The starting design is a 93-residue minibinder set against a response regulator from Solidesulfovibrio, a protein with a CheY-like receiver domain.

Target: MEHCVNRPKATLCIAERNANIRELLRREFAREGYGVVTAGSGAEVLMRLASPVGVDLLVLDDEIADPDGGSLVPLLTRLYPELAVVLHVYAGADAAGQGLRQVEKGGDFERLKAVVGEVLGAQAQAK

Starting design: DRITIIDLEVTYAGVPLDIEIVLRTNKNGQPVNLQIFLFGMIREINARLSPAERKRARADLREQGKAALRARGIPDDLIDAILKVVLVPVKNN

Backbone model:
């Protein structure tokens, strides 16, 4: 007697360069009921965003860059201005996220999960 | 919002490639979403090309795409952004 189709509460793209951290994050957010796609580079982020799947929020690691170098944020603002973005940054980073929420990388993912939920909740209420 | 569908019939390394660009814009004409559908045997083609041949094929594709998007009246800065996304699947496959 198996099992219904599960519909995720939102679809996240997790952009993280380190494959082990990327898989840990995928599992953490999947456990919370999100659909998760991953990206290890800026090129992969763009591939995910341009696909028909649809991404509700991008968790963007500080080390993930535009394929031509530099920050990916200007391109995202130009082509995907309605995309929710949470920046995942090293402590002390002076990231000019241009109004984007930032979460410092730490020993656990509870703060990141909380901020993702807050951003998605705020986005839904703005409608 | 307005949805614009742009079909590019281009060649890549001498082989036909169909690219569908789906651009959604707000009432001010500003992009709000971009989707790309690429149709063709790009992975198989790339597997038979040297790095130099891929670079030339990508440059040729960019020029074809630029010409087609200009013909649609799309401003150059937006064309450059769109083609950056279009060329991602070509580079990675």
């Amino acid at each position: 007697m198996e099992h219904c189709v599960n519909r995720p509460k939102a679809t996240l793209c997790i952009a993280e360069r380190n494959a082990n951290i990327r898989e840990l994050l995928r599992r953490e957010f999947a456990r919370e009921g999100y659909g998760v796609v991953t990206a290890g580079s800026g090129a992969e982020v763009l591939m995910r965003l341009a696909s028909p799947v649809g991404v509700d929020l991008l968790v963007l690691d500080d080390e993930i860059a535009d394929p031509d170098g530099g920050s990916l944020v200007p391109l995202l603002t130009r082509l995907y201005p309605e995309l929710a973005v949470v920046l995942h940054v090293y402590a002390g980073a002076d990231a000019a996220g241009q109004g984007l929420r930032q979460v410092e990388k730490g020993g656990d993912f509870e703060r990141l999960k909380a901020v993702v939920g807050e951003v998605l909740g705020a986005q839904a209420q703005a409608k | 919002d307005r949805i614009t569908i742009i079909d590019l019939e281009v060649t890549y390394a001498g082989v036909p490639l169909d690219i569908e660009i789906v651009l959604r814009t707000n009432k001010n004409g500003q992009p709000v979403n971009l989707q790309i559908f690429l149709f063709g045997m790009i992975r198989e083609i790339n597997a038979r090309l040297s790095p130099a041949e891929r670079k030339r094929a990508r440059a040729d594709l960019r020029e074809q795409g630029k010409a087609a998007l200009r013909a649609r009246g799309i401003p150059d800065d937006l064309i450059d952004a769109i083609l950056k996304v279009v060329l991602v699947p070509v580079k990675n496959n």

The binder's third strand runs along the target, with N33 and I36 making backbone hydrogen bonds to target L79 and A50. Its third helix covers target A43, L46, L75 and L79. Salt bridges join binder R24 to target E82, binder D77 to target R78, and binder K84 to target D66 and D68.

Every structure and binding effect here is a model prediction, and experiments might show otherwise. Each mutant makes one substitution in the binder and is compared with the incumbent, the best design so far.

What does P31→R do, in the loop before the third strand?

Result: The mutant is a much poorer predicted binder. The proline grazes target R78, L79 and P81, while arginine grazes only P81. Binder N33 loses its backbone bond to target L79, and new contacts appear with target M47 and P67. Proline restricts the backbone, so it may help position the strand that follows.

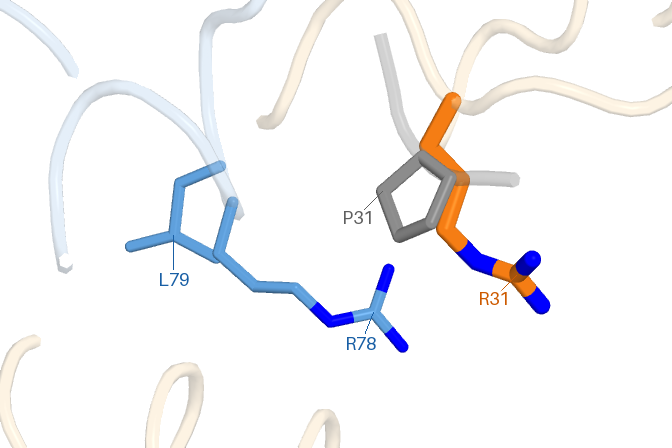
P31→R beside target R78 and L79, with the old side chain gray, the new one orange and target residues blue. In every panel, a dashed line is a polar contact in that particular model; some don't hold up in repeat predictions, and the text doesn't count them.

What about R24→L, on the second strand?

Result: This makes a far poorer predicted binder, with no reliable placement on the target. Leucine cannot form the arginine's salt bridge to target E82, a possible cause, though the lack of a pose leaves that uncertain.

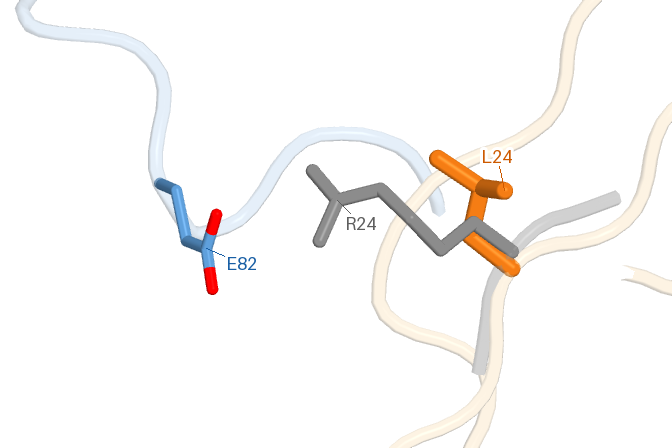
R24→L laid onto the earlier design's pose, near target E82.

How does L34→I fare, on the third strand?

Result: It is a much poorer predicted binder, and its position on the target is unresolved. The leucine lies against target L79 and Y80, with a backbone hydrogen bond to Y80. Isoleucine is equally large but branches nearer the backbone, which suggests that shape matters here.

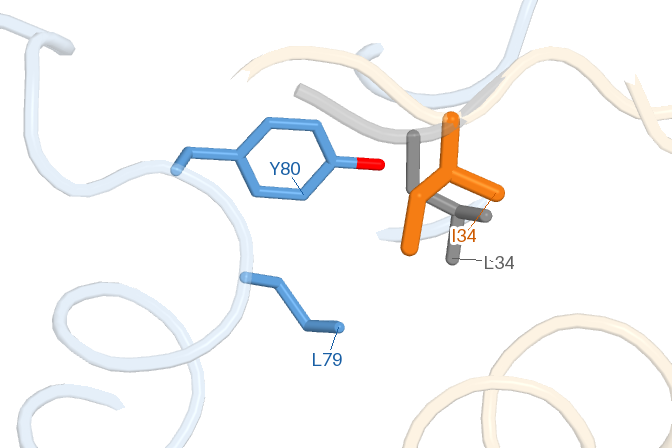
L34→I with target L79 and Y80.

What follows from L78→E, in the third helix?

Result: A far poorer predicted binder emerges, again without a dependable pose. The leucine rests against target R78. Glutamate might seem a natural partner for that arginine, but perhaps this position needs a nonpolar side chain to support the binder's own helix packing.

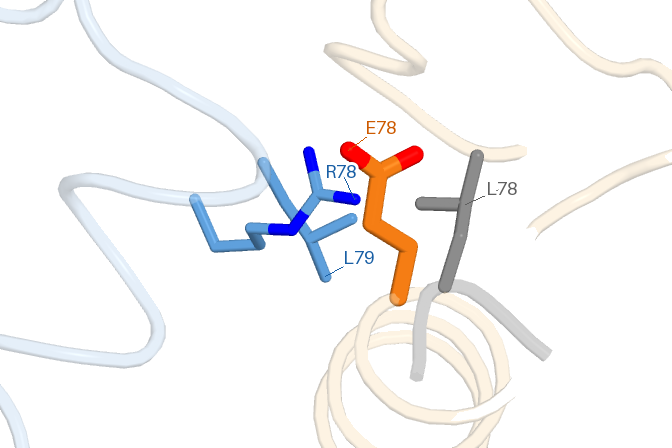
L78→E laid onto the earlier design's pose, near target R78 and L79.

Where does A81→T lead, one helical turn along?

Result: Predicted binding is about unchanged, and the starting design remains the incumbent. Alanine contacts target L79, and the larger threonine reaches L75 too. Binder P31 and V85 gain packing while binder L34 loses its hold on target L79, so the changes may cancel.

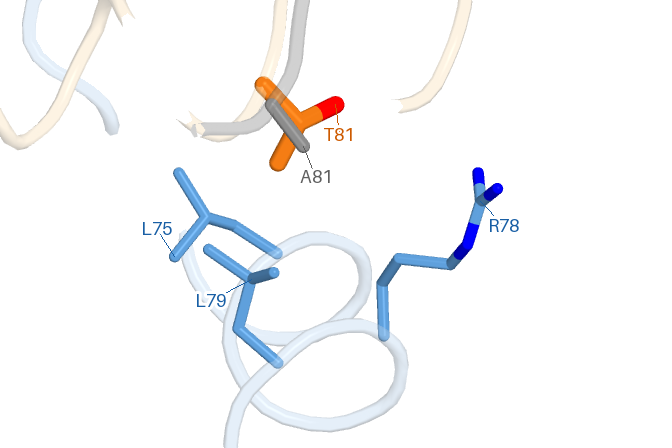
A81→T with target L75, R78 and L79.

And A81→D, at the same position?

Result: This is a better predicted binder and becomes the incumbent. Like threonine, aspartate meets target L75 and L79, but it also forms a salt bridge with target R78, which gives up its contacts with binder D77 and L78. Since threonine's similar packing brings no gain, the charge pairing is the likely source of the improvement.

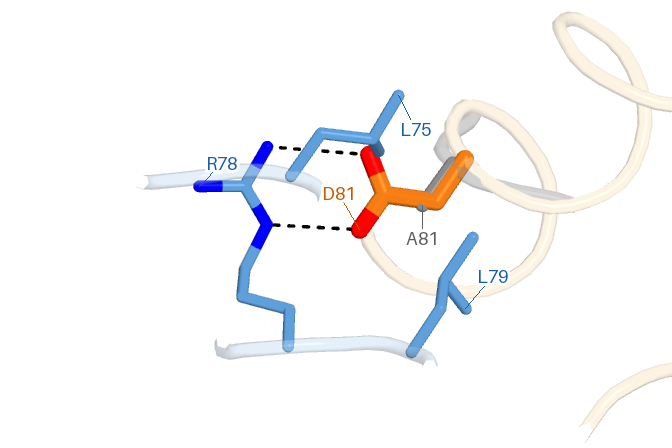
A81→D with target L75, R78 and L79.

With D81 in place, what does N92→T do at the end of the helix?

Result: The mutant is neither a better nor a poorer predicted binder. Both side chains only brush target A43. Binder D77 and L78 regain target R78 while binder V32 and L34 lose some packing, with no net effect.

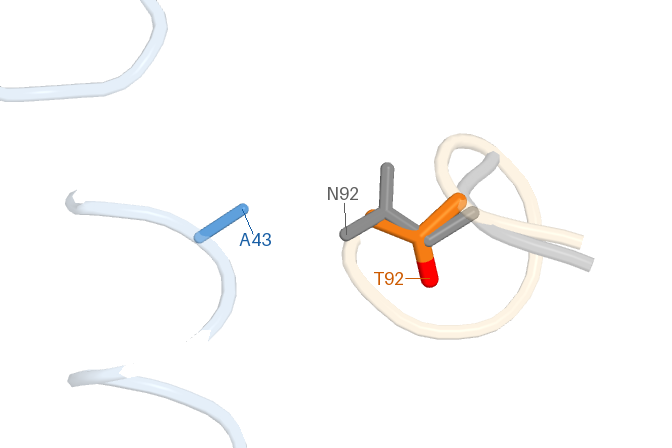
N92→T near target A43.

What happens with I36→V, on the third strand?

Result: The prediction hardly moves. Valine keeps both the backbone bond to target A50 and the packing against it, so isoleucine's extra carbon appears dispensable.

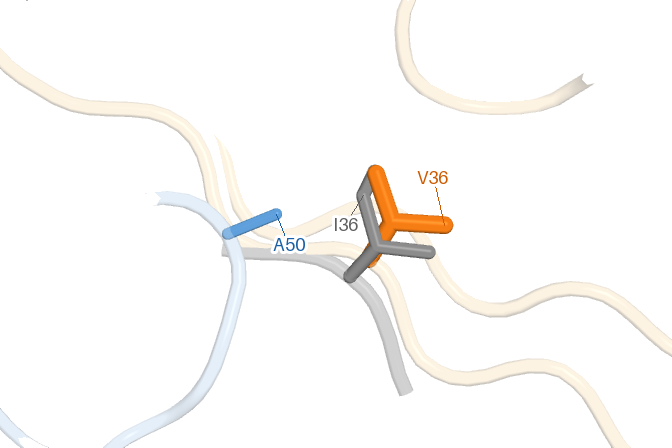
I36→V with target A50.

What comes of P89→V, late in the third helix?

Result: A better predicted binder results, and the incumbent now carries A81→D/P89→V. The proline has no lasting contact with the target. Valine lightly touches target M47 and A50, and binder N92 now settles against M47. Valine also restores a backbone NH that proline lacks, so a more regular helix may explain more than its own faint contacts do.

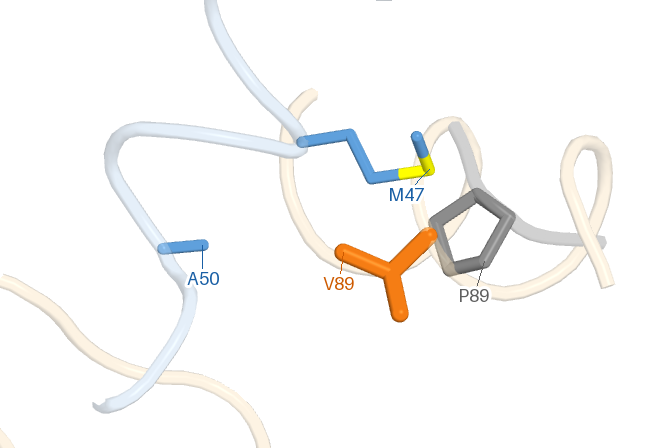
P89→V with target M47 and A50.

How does N92→T behave on this incumbent?

Result: It is a comparable predicted binder. Threonine only skims target M47 where asparagine sits against it, which suggests that this contact contributes little.

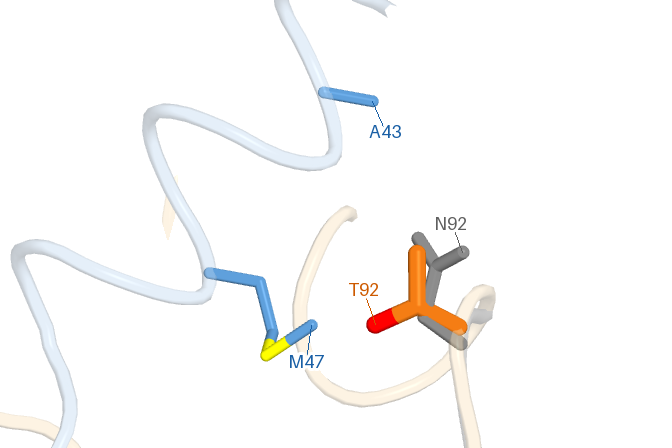
N92→T with target A43 and M47.

What of V32→L, at the start of the third strand?

Result: Predicted binding stays level. Valine grazes target L79 through E82, whereas the longer leucine leans on E82. Binder D77 and L78 recover target R78 and binder L34 loses packing with target L79, an apparently even trade.

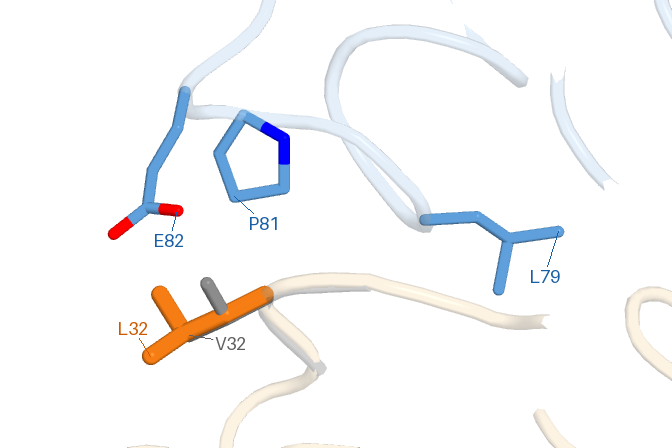
V32→L with target L79, P81 and E82.

What does I36→L do to the same strand?

Result: The mutant and the incumbent are similar predicted binders. Leucine preserves the backbone bond and packing at target A50. Added contacts from binder K84 and V89, to target L75 and M47 respectively, bring no clear benefit.

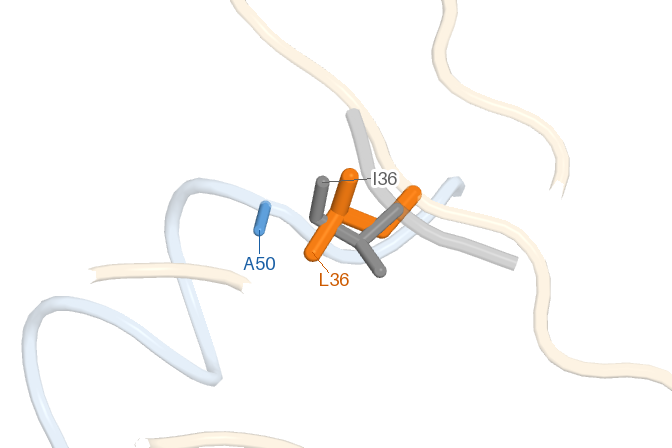
I36→L with target A50.

How about Q35→L, next door?

Result: There is no real change in predicted binding. Glutamine lies against target A50 and hydrogen bonds to the backbone of target S51. Leucine cannot make that bond but has nonpolar contact with both residues, so the bond seems optional.

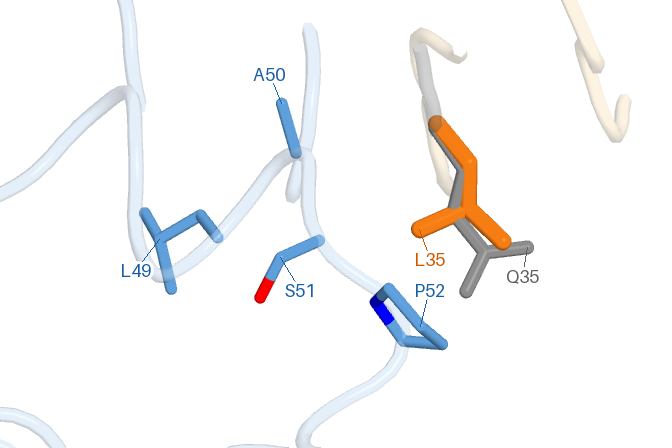
Q35→L with target L49, A50, S51 and P52.

What is the effect of F37→Q, further along the strand?

Result: It is about as good a predicted binder as the incumbent. The phenylalanine ring rests on target P52, while glutamine finds no stable partner, and binder Q35 loses its bond to target S51. Aromatic rings often pair well with proline, but this pairing appears to add little.

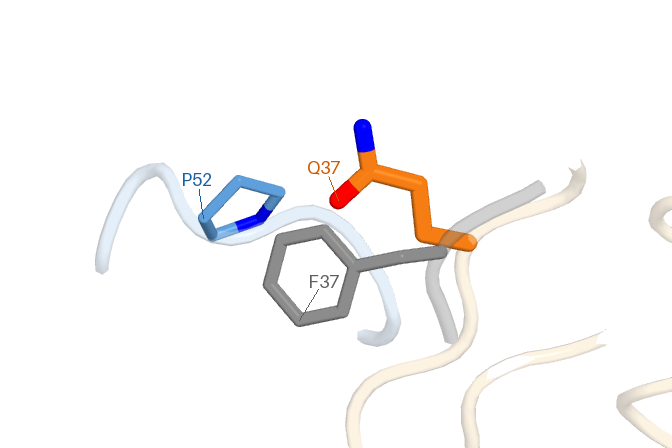
F37→Q near target P52.

Back at position 35, what does Q35→S give?

Result: It gives an equivalent predicted binder. The short serine makes only glancing contact with target A50 and S51. With glutamine, leucine and serine all alike, this side chain probably carries little of the interface.

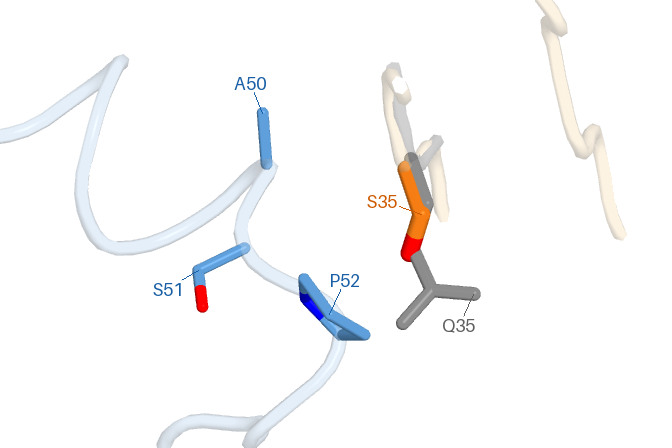
Q35→S with target A50, S51 and P52.

How does V88→I fare, in the third helix?

Result: As a predicted binder it is no better and no poorer. Isoleucine covers target A43 and L46 just as valine does, and binder K84 adds contact with target L75. This nonpolar patch seems to accept either size.

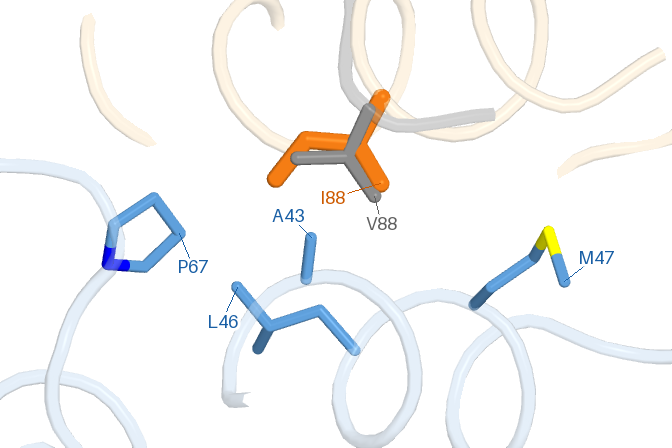
V88→I with target A43, L46, M47 and P67.

What does I36→V do with V89 present?

Result: Predicted binding is again much the same, and the incumbent stays. The backbone bond and packing at target A50 persist, as they do with isoleucine and leucine.

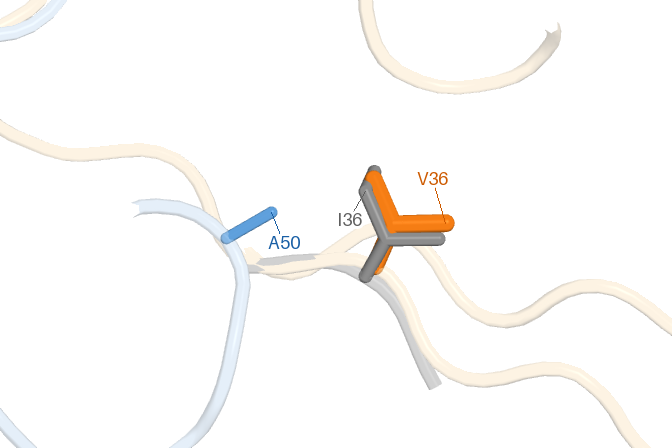
I36→V with target A50.

The best design overall is A81→D/P89→V, a better predicted binder than the start, with a confidently modelled interface.

Final design: DRITIIDLEVTYAGVPLDIEIVLRTNKNGQPVNLQIFLFGMIREINARLSPAERKRARADLREQGKAALRARGIPDDLIDDILKVVLVVVKNN

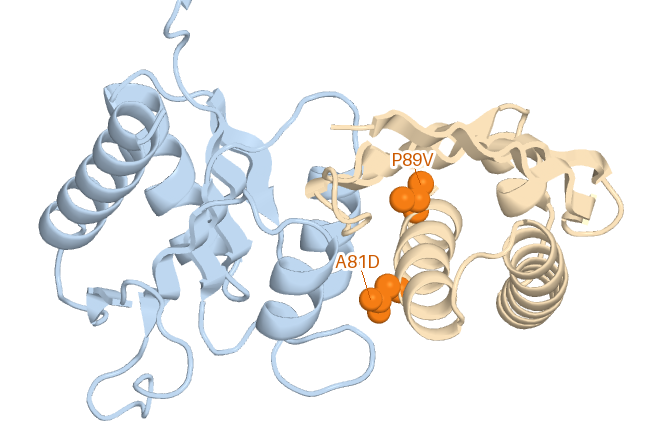
The final complex, with the target pale blue, the binder pale orange and the side chains changed from the start as orange spheres.

What, then, does this target want? The predictions favor a strand anchored by backbone bonds from binder positions 33, 34 and 36 to target L79, Y80 and A50, with proline at 31 and leucine at 34. On the binder's helix they favor aspartate at 81 to pair with target R78, valine or isoleucine at 88 over target A43 and L46, and valine rather than proline at 89. Binder K84 bridges target D66 and D68 in both the starting and final designs, though it is never varied. Binder positions 32, 35, 36, 37 and 92 tolerate the alternatives tried.

The predictions weigh heavily against arginine at binder position 31, isoleucine at 34, leucine at 24 and glutamate at 78. The last two deserve care even though binder R24 and L78 make no steady target contact in the final design, since they may matter for the binder's own fold. Placement of charge also counts: near target R78, the predictions favor an acid at binder position 81 and a leucine at 78.